Q: The target is a transglycosylase SLT domain-containing protein from Streptosporangiales, possibly just one domain of it: MGTVLPAEAATPQTVAKVATVQKAAKKKVKKKTRKQRNIAIAKKMVAKRGWSKRQQKCLVLLWTKESNWNHKSYNRSSGAGGIPQALPASKMRTAGKDWRTNPKTQIKWGLRYIKGRYGTPCGGWNHWRSSGWY

The starting binder is a nanobody: QVKLEESGGGLVQAGGSLRLSCAASGSTRSLGMMGWFRQAPGKEREFVADIFIVNDLSYYADSVKGRFTIYRDNYKNTVYLQMNSLKPEDTAVYYCNAENRRVRYVYWGQGTQVTVSS

A model of the two together, with the target as the first chain:
Amino acid sequence: MGTVLPAEAATPQTVAKVATVQKAAKKKVKKKTRKQRNIAIAKKMVAKRGWSKRQQKCLVLLWTKESNWNHKSYNRSSGAGGIPQALPASKMRTAGKDWRTNPKTQIKWGLRYIKGRYGTPCGGWNHWRSSGWY
Amino acid sequence: QVKLEESGGGLVQAGGSLRLSCAASGSTRSLGMMGWFRQAPGKEREFVADIFIVNDLSYYADSVKGRFTIYRDNYKNTVYLQMNSLKPEDTAVYYCNAENRRVRYVYWGQGTQVTVSS
């Protein structure tokens, strides 16, 4: 009575399962949304400035409310723009000539604004929570 | 509802100095920043300097750093731009601005001409 362990290890079903796992792993490694990429840039820059993980969370909340991290956002009536909603948007040029299209440049400007006005990202978020603007 | 009045422009030789003033009146309590932009003929209006009302922290365009200084006096409703070592490329109409971020509005003055001759 042999253990007829058939070609189950090499069946089409088993091969498909291995391919599916490899495809999923590949997909995880490659897939980030634009929003996720913009947030990742900011996390790096917050850490480089010596701000804590708590300050990082405040920044994510704040700019989610302002622009949903869309670096192409623009308010035609006010002239506010980009991830931080700079007012007017062209102020972001002081952080780089590519300010219209580069999320890193916009984030750099926004962190300067937050430091200057509120000291910290949580200072800005706390003000936003109480007043609806920063 | 906020009125900005610039003064202090004029003609000056290269290497000279000017001080621009911008007086704000009206509903000024909500202003968060004041500053200066400039526009040369045929060019886009460009940022020069701004100052936070809460703590007087200031920022400059690279083209004016070390030559221009923005500051406020004790009355807090007047902003100055001290312009030293002026160059012909500083020739422009200089506009004062003030922002009220609560209502997302930027107030502008009418502009003052600065002309730097060689």

Where do they meet?

A: The target's site includes helix residues E66, K91, T94, R112, Y113, G116 and R117, and loop residues S78, P84 to P88, R100, W133 and Y134. The nanobody engages it through its CDR loops and part of its framework. Numbering runs sequentially along each chain, without an antibody scheme. Every structure and binding verdict here is computed, not measured.

Q: Round 1 makes two substitutions in the binder, L57K and R102P. Is the variant worth pursuing?

A: Not for binding, which is predicted to be about unchanged. In CDR2, K57 sits closer against the target's G116 than leucine does, and in CDR3, proline keeps arginine's contact with the target's W133. However, the binder's R101 loses the target's Y113 and Y134 while gaining L87. Gains and losses may cancel, and the starting design stays.

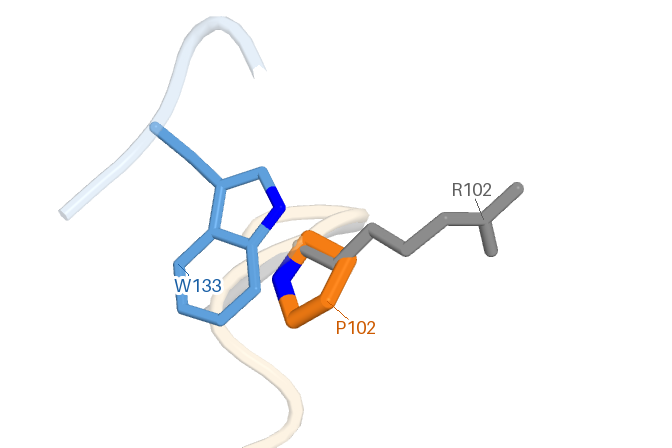
R102P beside the target's W133, with the old side chain gray, the new one orange and target residues blue, as in all the close-ups. Only one of the repeated predictions is pictured each time, with dashes for its possible hydrogen bonds; the discussion ignores those that don't recur across predictions.

Q: True or false: in round 2, R102L binds less tightly than the running best.

A: True, and the predicted drop is large. Arginine lies against the target's W133, whereas the leucine variant has no reliable modelled placement. Arginine can pair its charge with an aromatic face, but proline's showing in round 1 suggests charge is not the whole explanation.

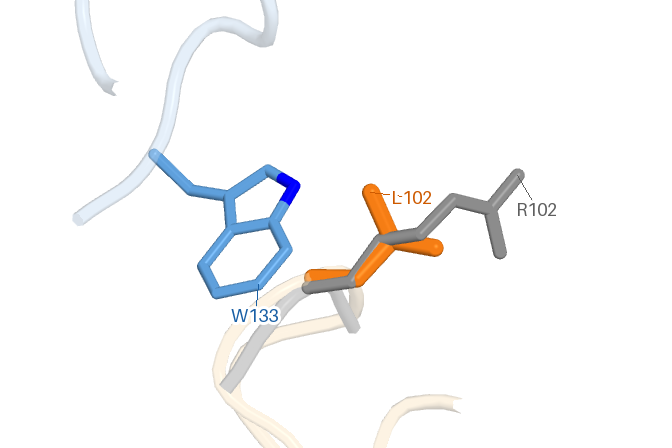
R102L with the target's W133.

Q: Rate round 3's S58A: helps, hurts or neutral?

A: It is predicted to help, and joins the running best. Neither serine nor alanine at this CDR2 position makes lasting contact with the target, so contacts don't explain the gain.

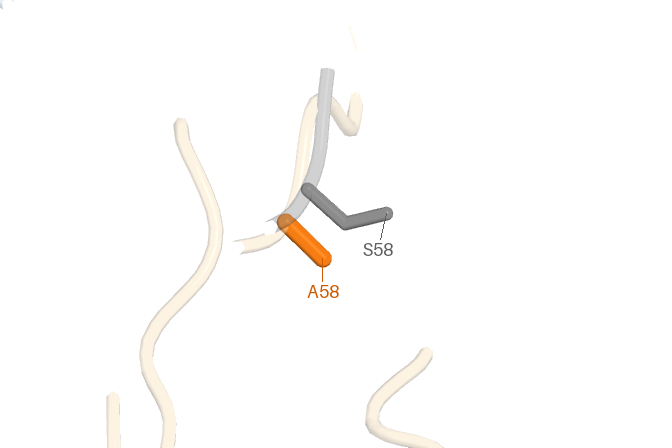
S58A, with no target residue near enough to draw.

Q: Briefly, round 4: Y59F with V106Q, and binding?

A: The pair improves predicted binding, and both carry forward. In CDR2, F59 still rests against the target's R112, though tyrosine's hydrogen bond to that backbone goes. In CDR3, Q106 keeps valine's contact with the target's L87, adds P88 and hydrogen-bonds to the backbone of S78. A longer, polar side chain plausibly suits this loop, but neither substitution can be credited separately.

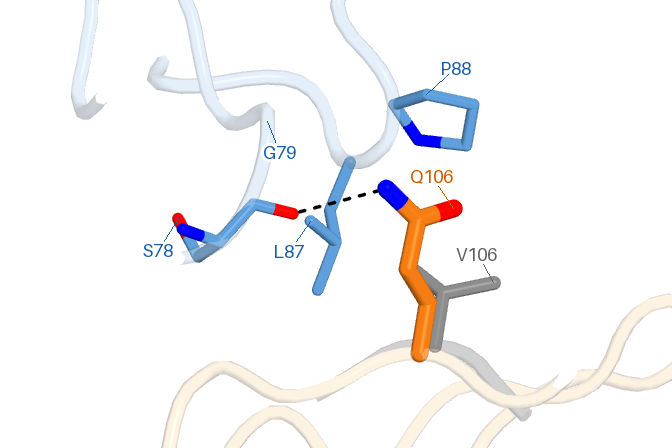
V106Q with the target's S78, G79, L87 and P88.

Q: Suppose round 5 swaps in V54A and F59M. Would that be an upgrade?

A: No, a large predicted downgrade. In CDR2, alanine loses valine's faint contact with the target's R117, and methionine leaves the target's R112 for W109. A flat ring may suit R112 better than a flexible chain, though either substitution could be responsible.

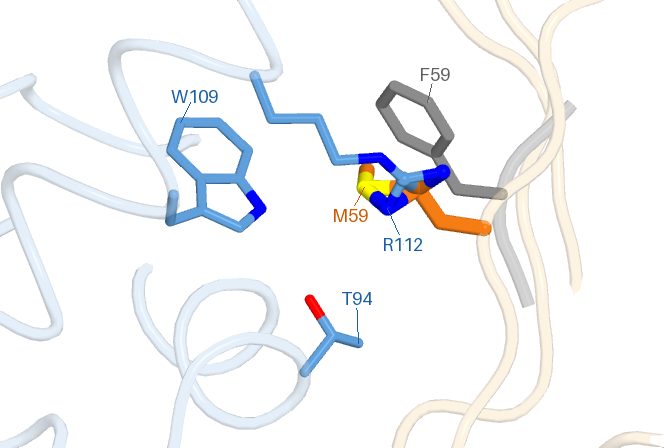
F59M with the target's T94, W109 and R112.

Q: Is round 6's R102V worth pursuing?

A: No, it is predicted to bind far worse. Short, branched valine only grazes the target's W133, so it probably covers too little of the ring that arginine lies against.

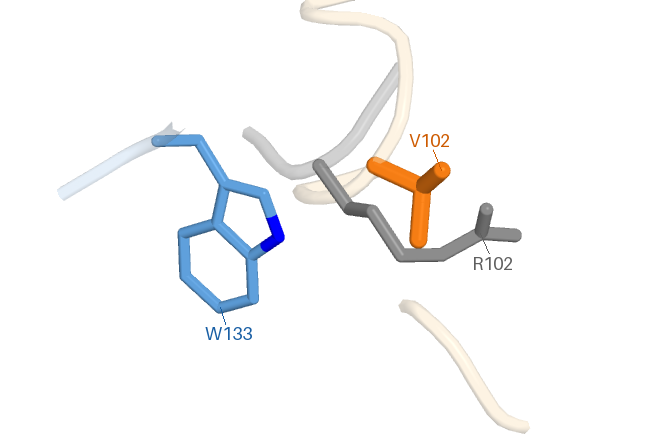
R102V with the target's W133.

Q: True or false: round 7's V54A with R102Y binds less tightly than the running best.

A: True, far less tightly by prediction. The old side chains brush the target's R117 and lie against its W133, respectively. The variant has no dependable bound arrangement, so its contacts can't be read or the blame divided.

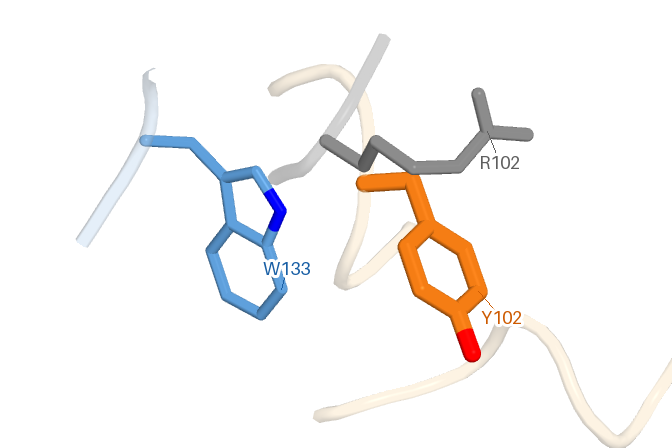
R102Y near the target's W133, with the variant overlaid on the earlier design's pose.

Q: How does N97S rate in round 8?

A: It hurts predicted binding badly. Asparagine, at the base of CDR3, only skims the target's P88, and serine makes no lasting contact. The binder's Q106 also loses its hydrogen bond to the target's S78, so N97 may help hold the loop in position.

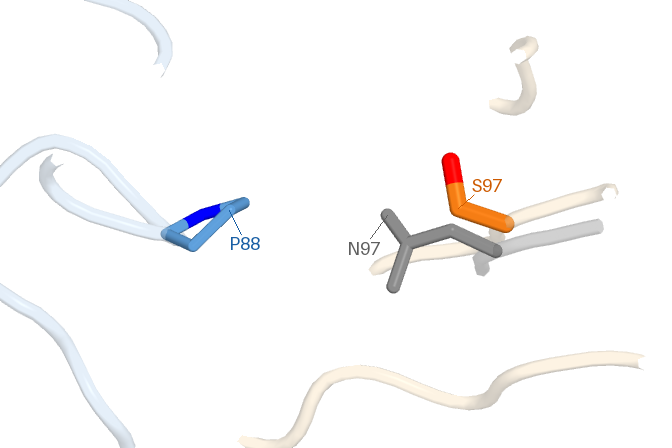
N97S with the target's P88.

Q: Briefly, what do E99W and R102K do to binding in round 9?

A: They severely impair it in the prediction. CDR3's E99 forms a salt bridge with the target's K91 and touches L87, while R102 meets W133. The variant cannot be placed with confidence. Trading that acid for a bulky, neutral ring is a plausible cause, but lysine may contribute.

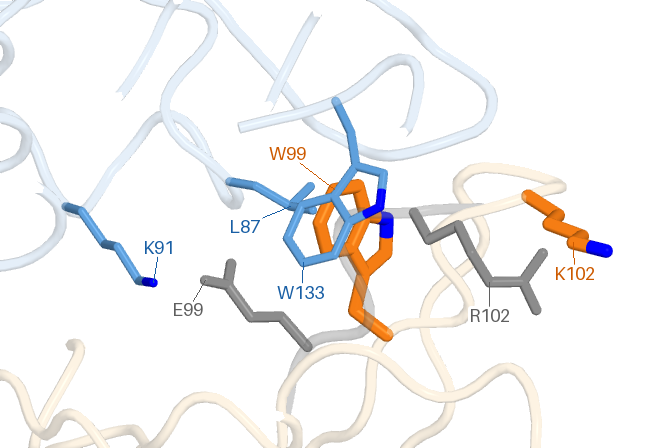
E99W and R102K with the target's L87, K91 and W133.

Q: Would F59L with R102K be an upgrade in round 10?

A: No, a steep predicted downgrade. Leucine loses phenylalanine's contact with the target's R112, while lysine still reaches W133. This fits a preference for a ring at binder position 59, without clearing lysine.

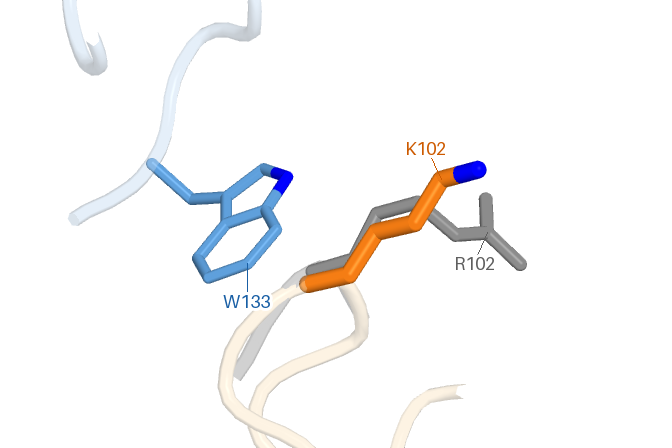
R102K with the target's W133.

Q: Round 11 brings R101F and Y105H, both in CDR3. Are they worth pursuing?

A: No, predicted binding is far worse, with no trustworthy pose. R101 hydrogen-bonds to the target's Y113 and Q85 backbone and nestles among Y113, W133 and Y134, whereas Y105 merely brushes L87. Phenylalanine cannot make those hydrogen bonds, so it is the likelier cause, though it isn't tested alone.

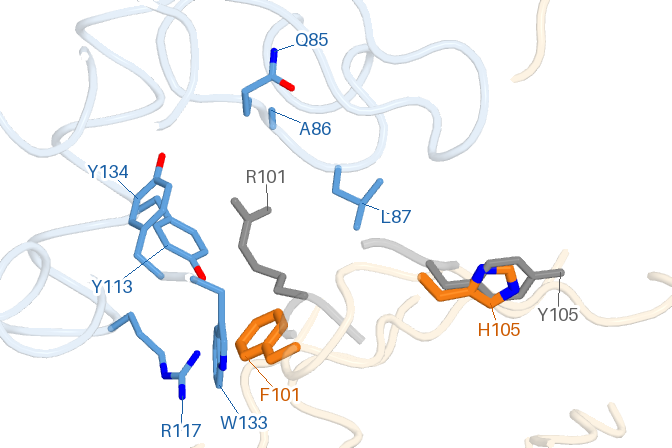
R101F and Y105H overlaid on the earlier design's pose, with the target's Q85, A86, L87, Y113, R117, W133 and Y134.

Q: True or false: round 12's R104P binds less tightly than the running best.

A: True, by a wide predicted margin. This CDR3 arginine forms a salt bridge with the target's E66, and the proline variant finds no convincing placement. Proline removes the charge and restricts the backbone, and either could matter.

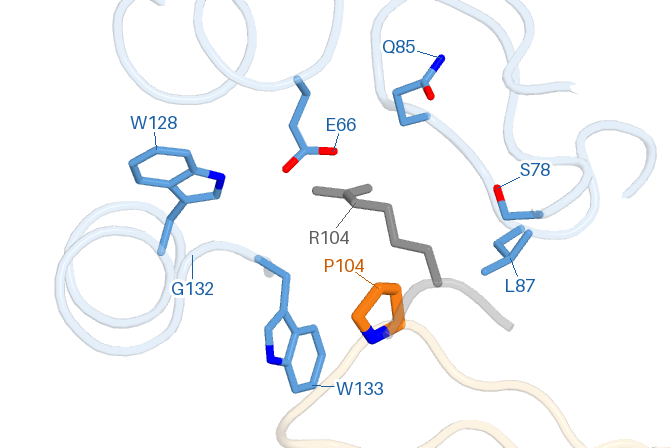
R104P with the target's E66, S78, Q85, L87, W128, G132 and W133.

Q: Rate R104N in round 13.

A: It is predicted to hurt greatly. Asparagine touches and hydrogen-bonds to the target's S78, but the bridge to E66 is gone. Together with proline, this suggests the position needs a long, positive side chain.

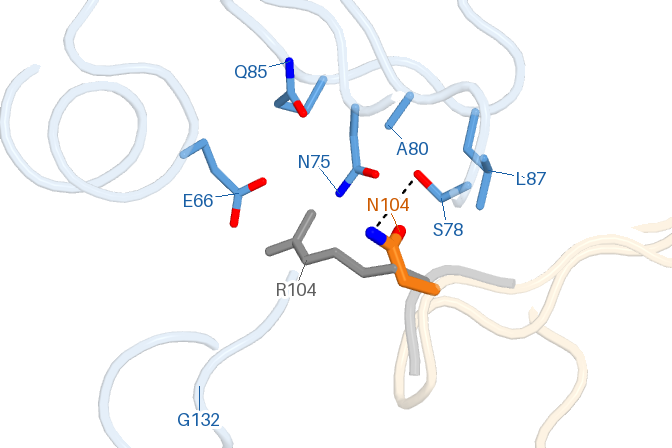
R104N with the target's E66, N75, S78, A80, Q85, L87 and G132.

Q: Briefly, round 14: L57K alone, and binding?

A: It improves predicted binding and is kept. Lysine lies against the target's G116, as leucine now does, and the binder's V54 settles against R117, hinting at a better-seated CDR2. R102P may have masked this benefit in round 1, although the surrounding design differs.

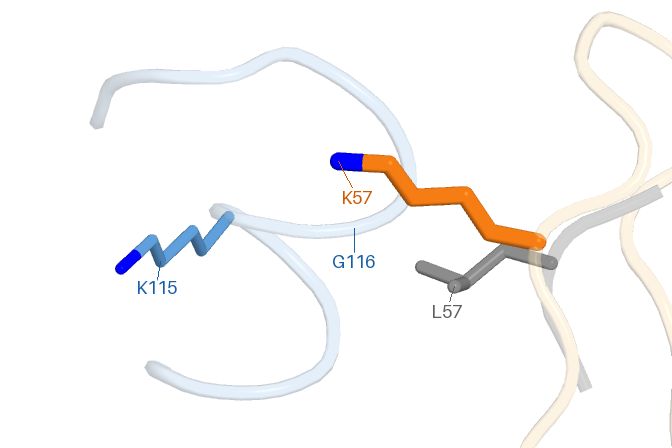
L57K with the target's K115 and G116.

Q: Suppose round 15 swaps in G32N and I53V. Is that an upgrade?

A: Yes, a predicted upgrade, and both enter the running best. In CDR1, glycine makes no lasting contact, but asparagine hydrogen-bonds to the target's Y113 and R117 and touches W133. Its amide can both donate and accept hydrogen bonds. Meanwhile the binder's R101 gives up Y113 and gains a salt bridge with E66. CDR2's position 53 has no steady contact before or after, so N32 is the likelier contributor, though the two aren't separated.

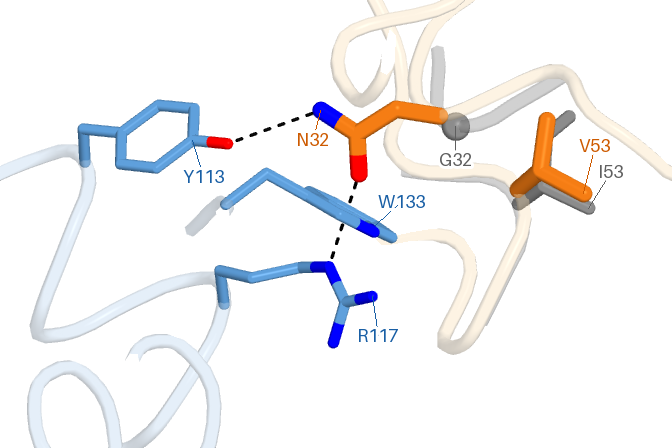
G32N and I53V with the target's Y113, R117 and W133.

Q: Is round 16's M33A worth pursuing?

A: Not for binding, which is predicted to stay about level, so the running best keeps methionine. Alanine loses this CDR1 position's contact with the target's Y113, while the binder's F59 picks up G116. The methionine contact appears dispensable here.

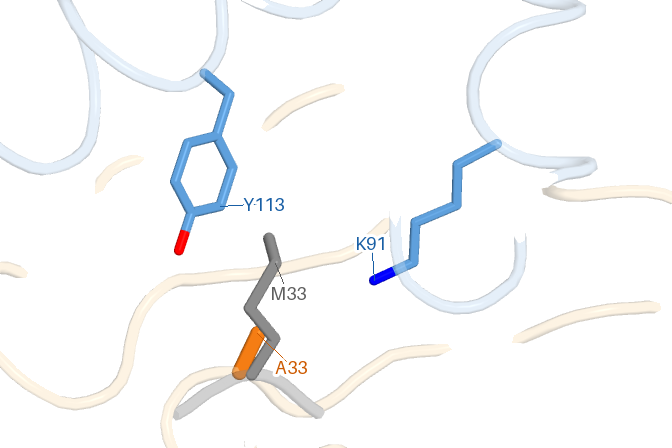
M33A with the target's K91 and Y113.

Q: Which design is best overall?

A: The round 15 design, carrying G32N, I53V, L57K, S58A, Y59F and V106Q. It is predicted to bind far better than the start, with a confidently modelled interface: QVKLEESGGGLVQAGGSLRLSCAASGSTRSLNMMGWFRQAPGKEREFVADIFVVNDKAFYADSVKGRFTIYRDNYKNTVYLQMNSLKPEDTAVYYCNAENRRVRYQYWGQGTQVTVSS

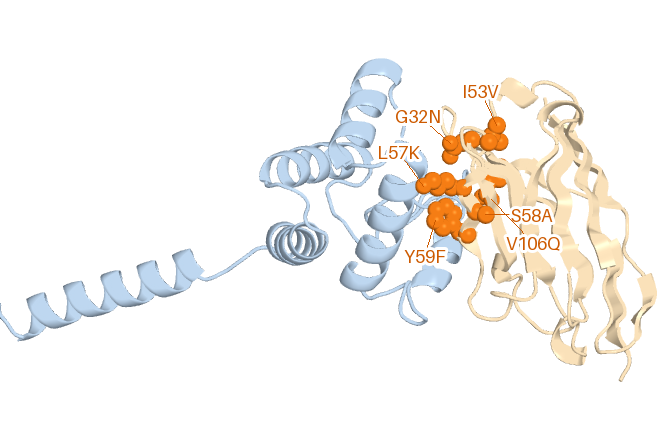
The final complex, with the target pale blue, the binder pale orange and side chains that differ from the start as orange spheres.

Q: What does this target want from a binder?

A: The predictions favor complementary charges: binder arginines at 101 and 104 facing the target's E66, and acids at 50 and 99 facing K91. The binder's E44 also pairs with the target's R100, though neither it nor D50 is varied.

Around those, they favor arginine at 102 against W133, an aromatic ring at 59 against R112, lysine at 57 beside G116, and probably amides at 32 and 106 for hydrogen bonding. Alanine at 58 and asparagine at 97 are preferred despite little or no direct contact. The binder's untested F37, F47 and F52 supply further aromatic contact.

They disfavor leucine or valine at 102, losing the charge at 104, and serine at 97. With less certainty, since these come in paired substitutions, they also argue against aromatics at 99 or 101 and against shrinking V54.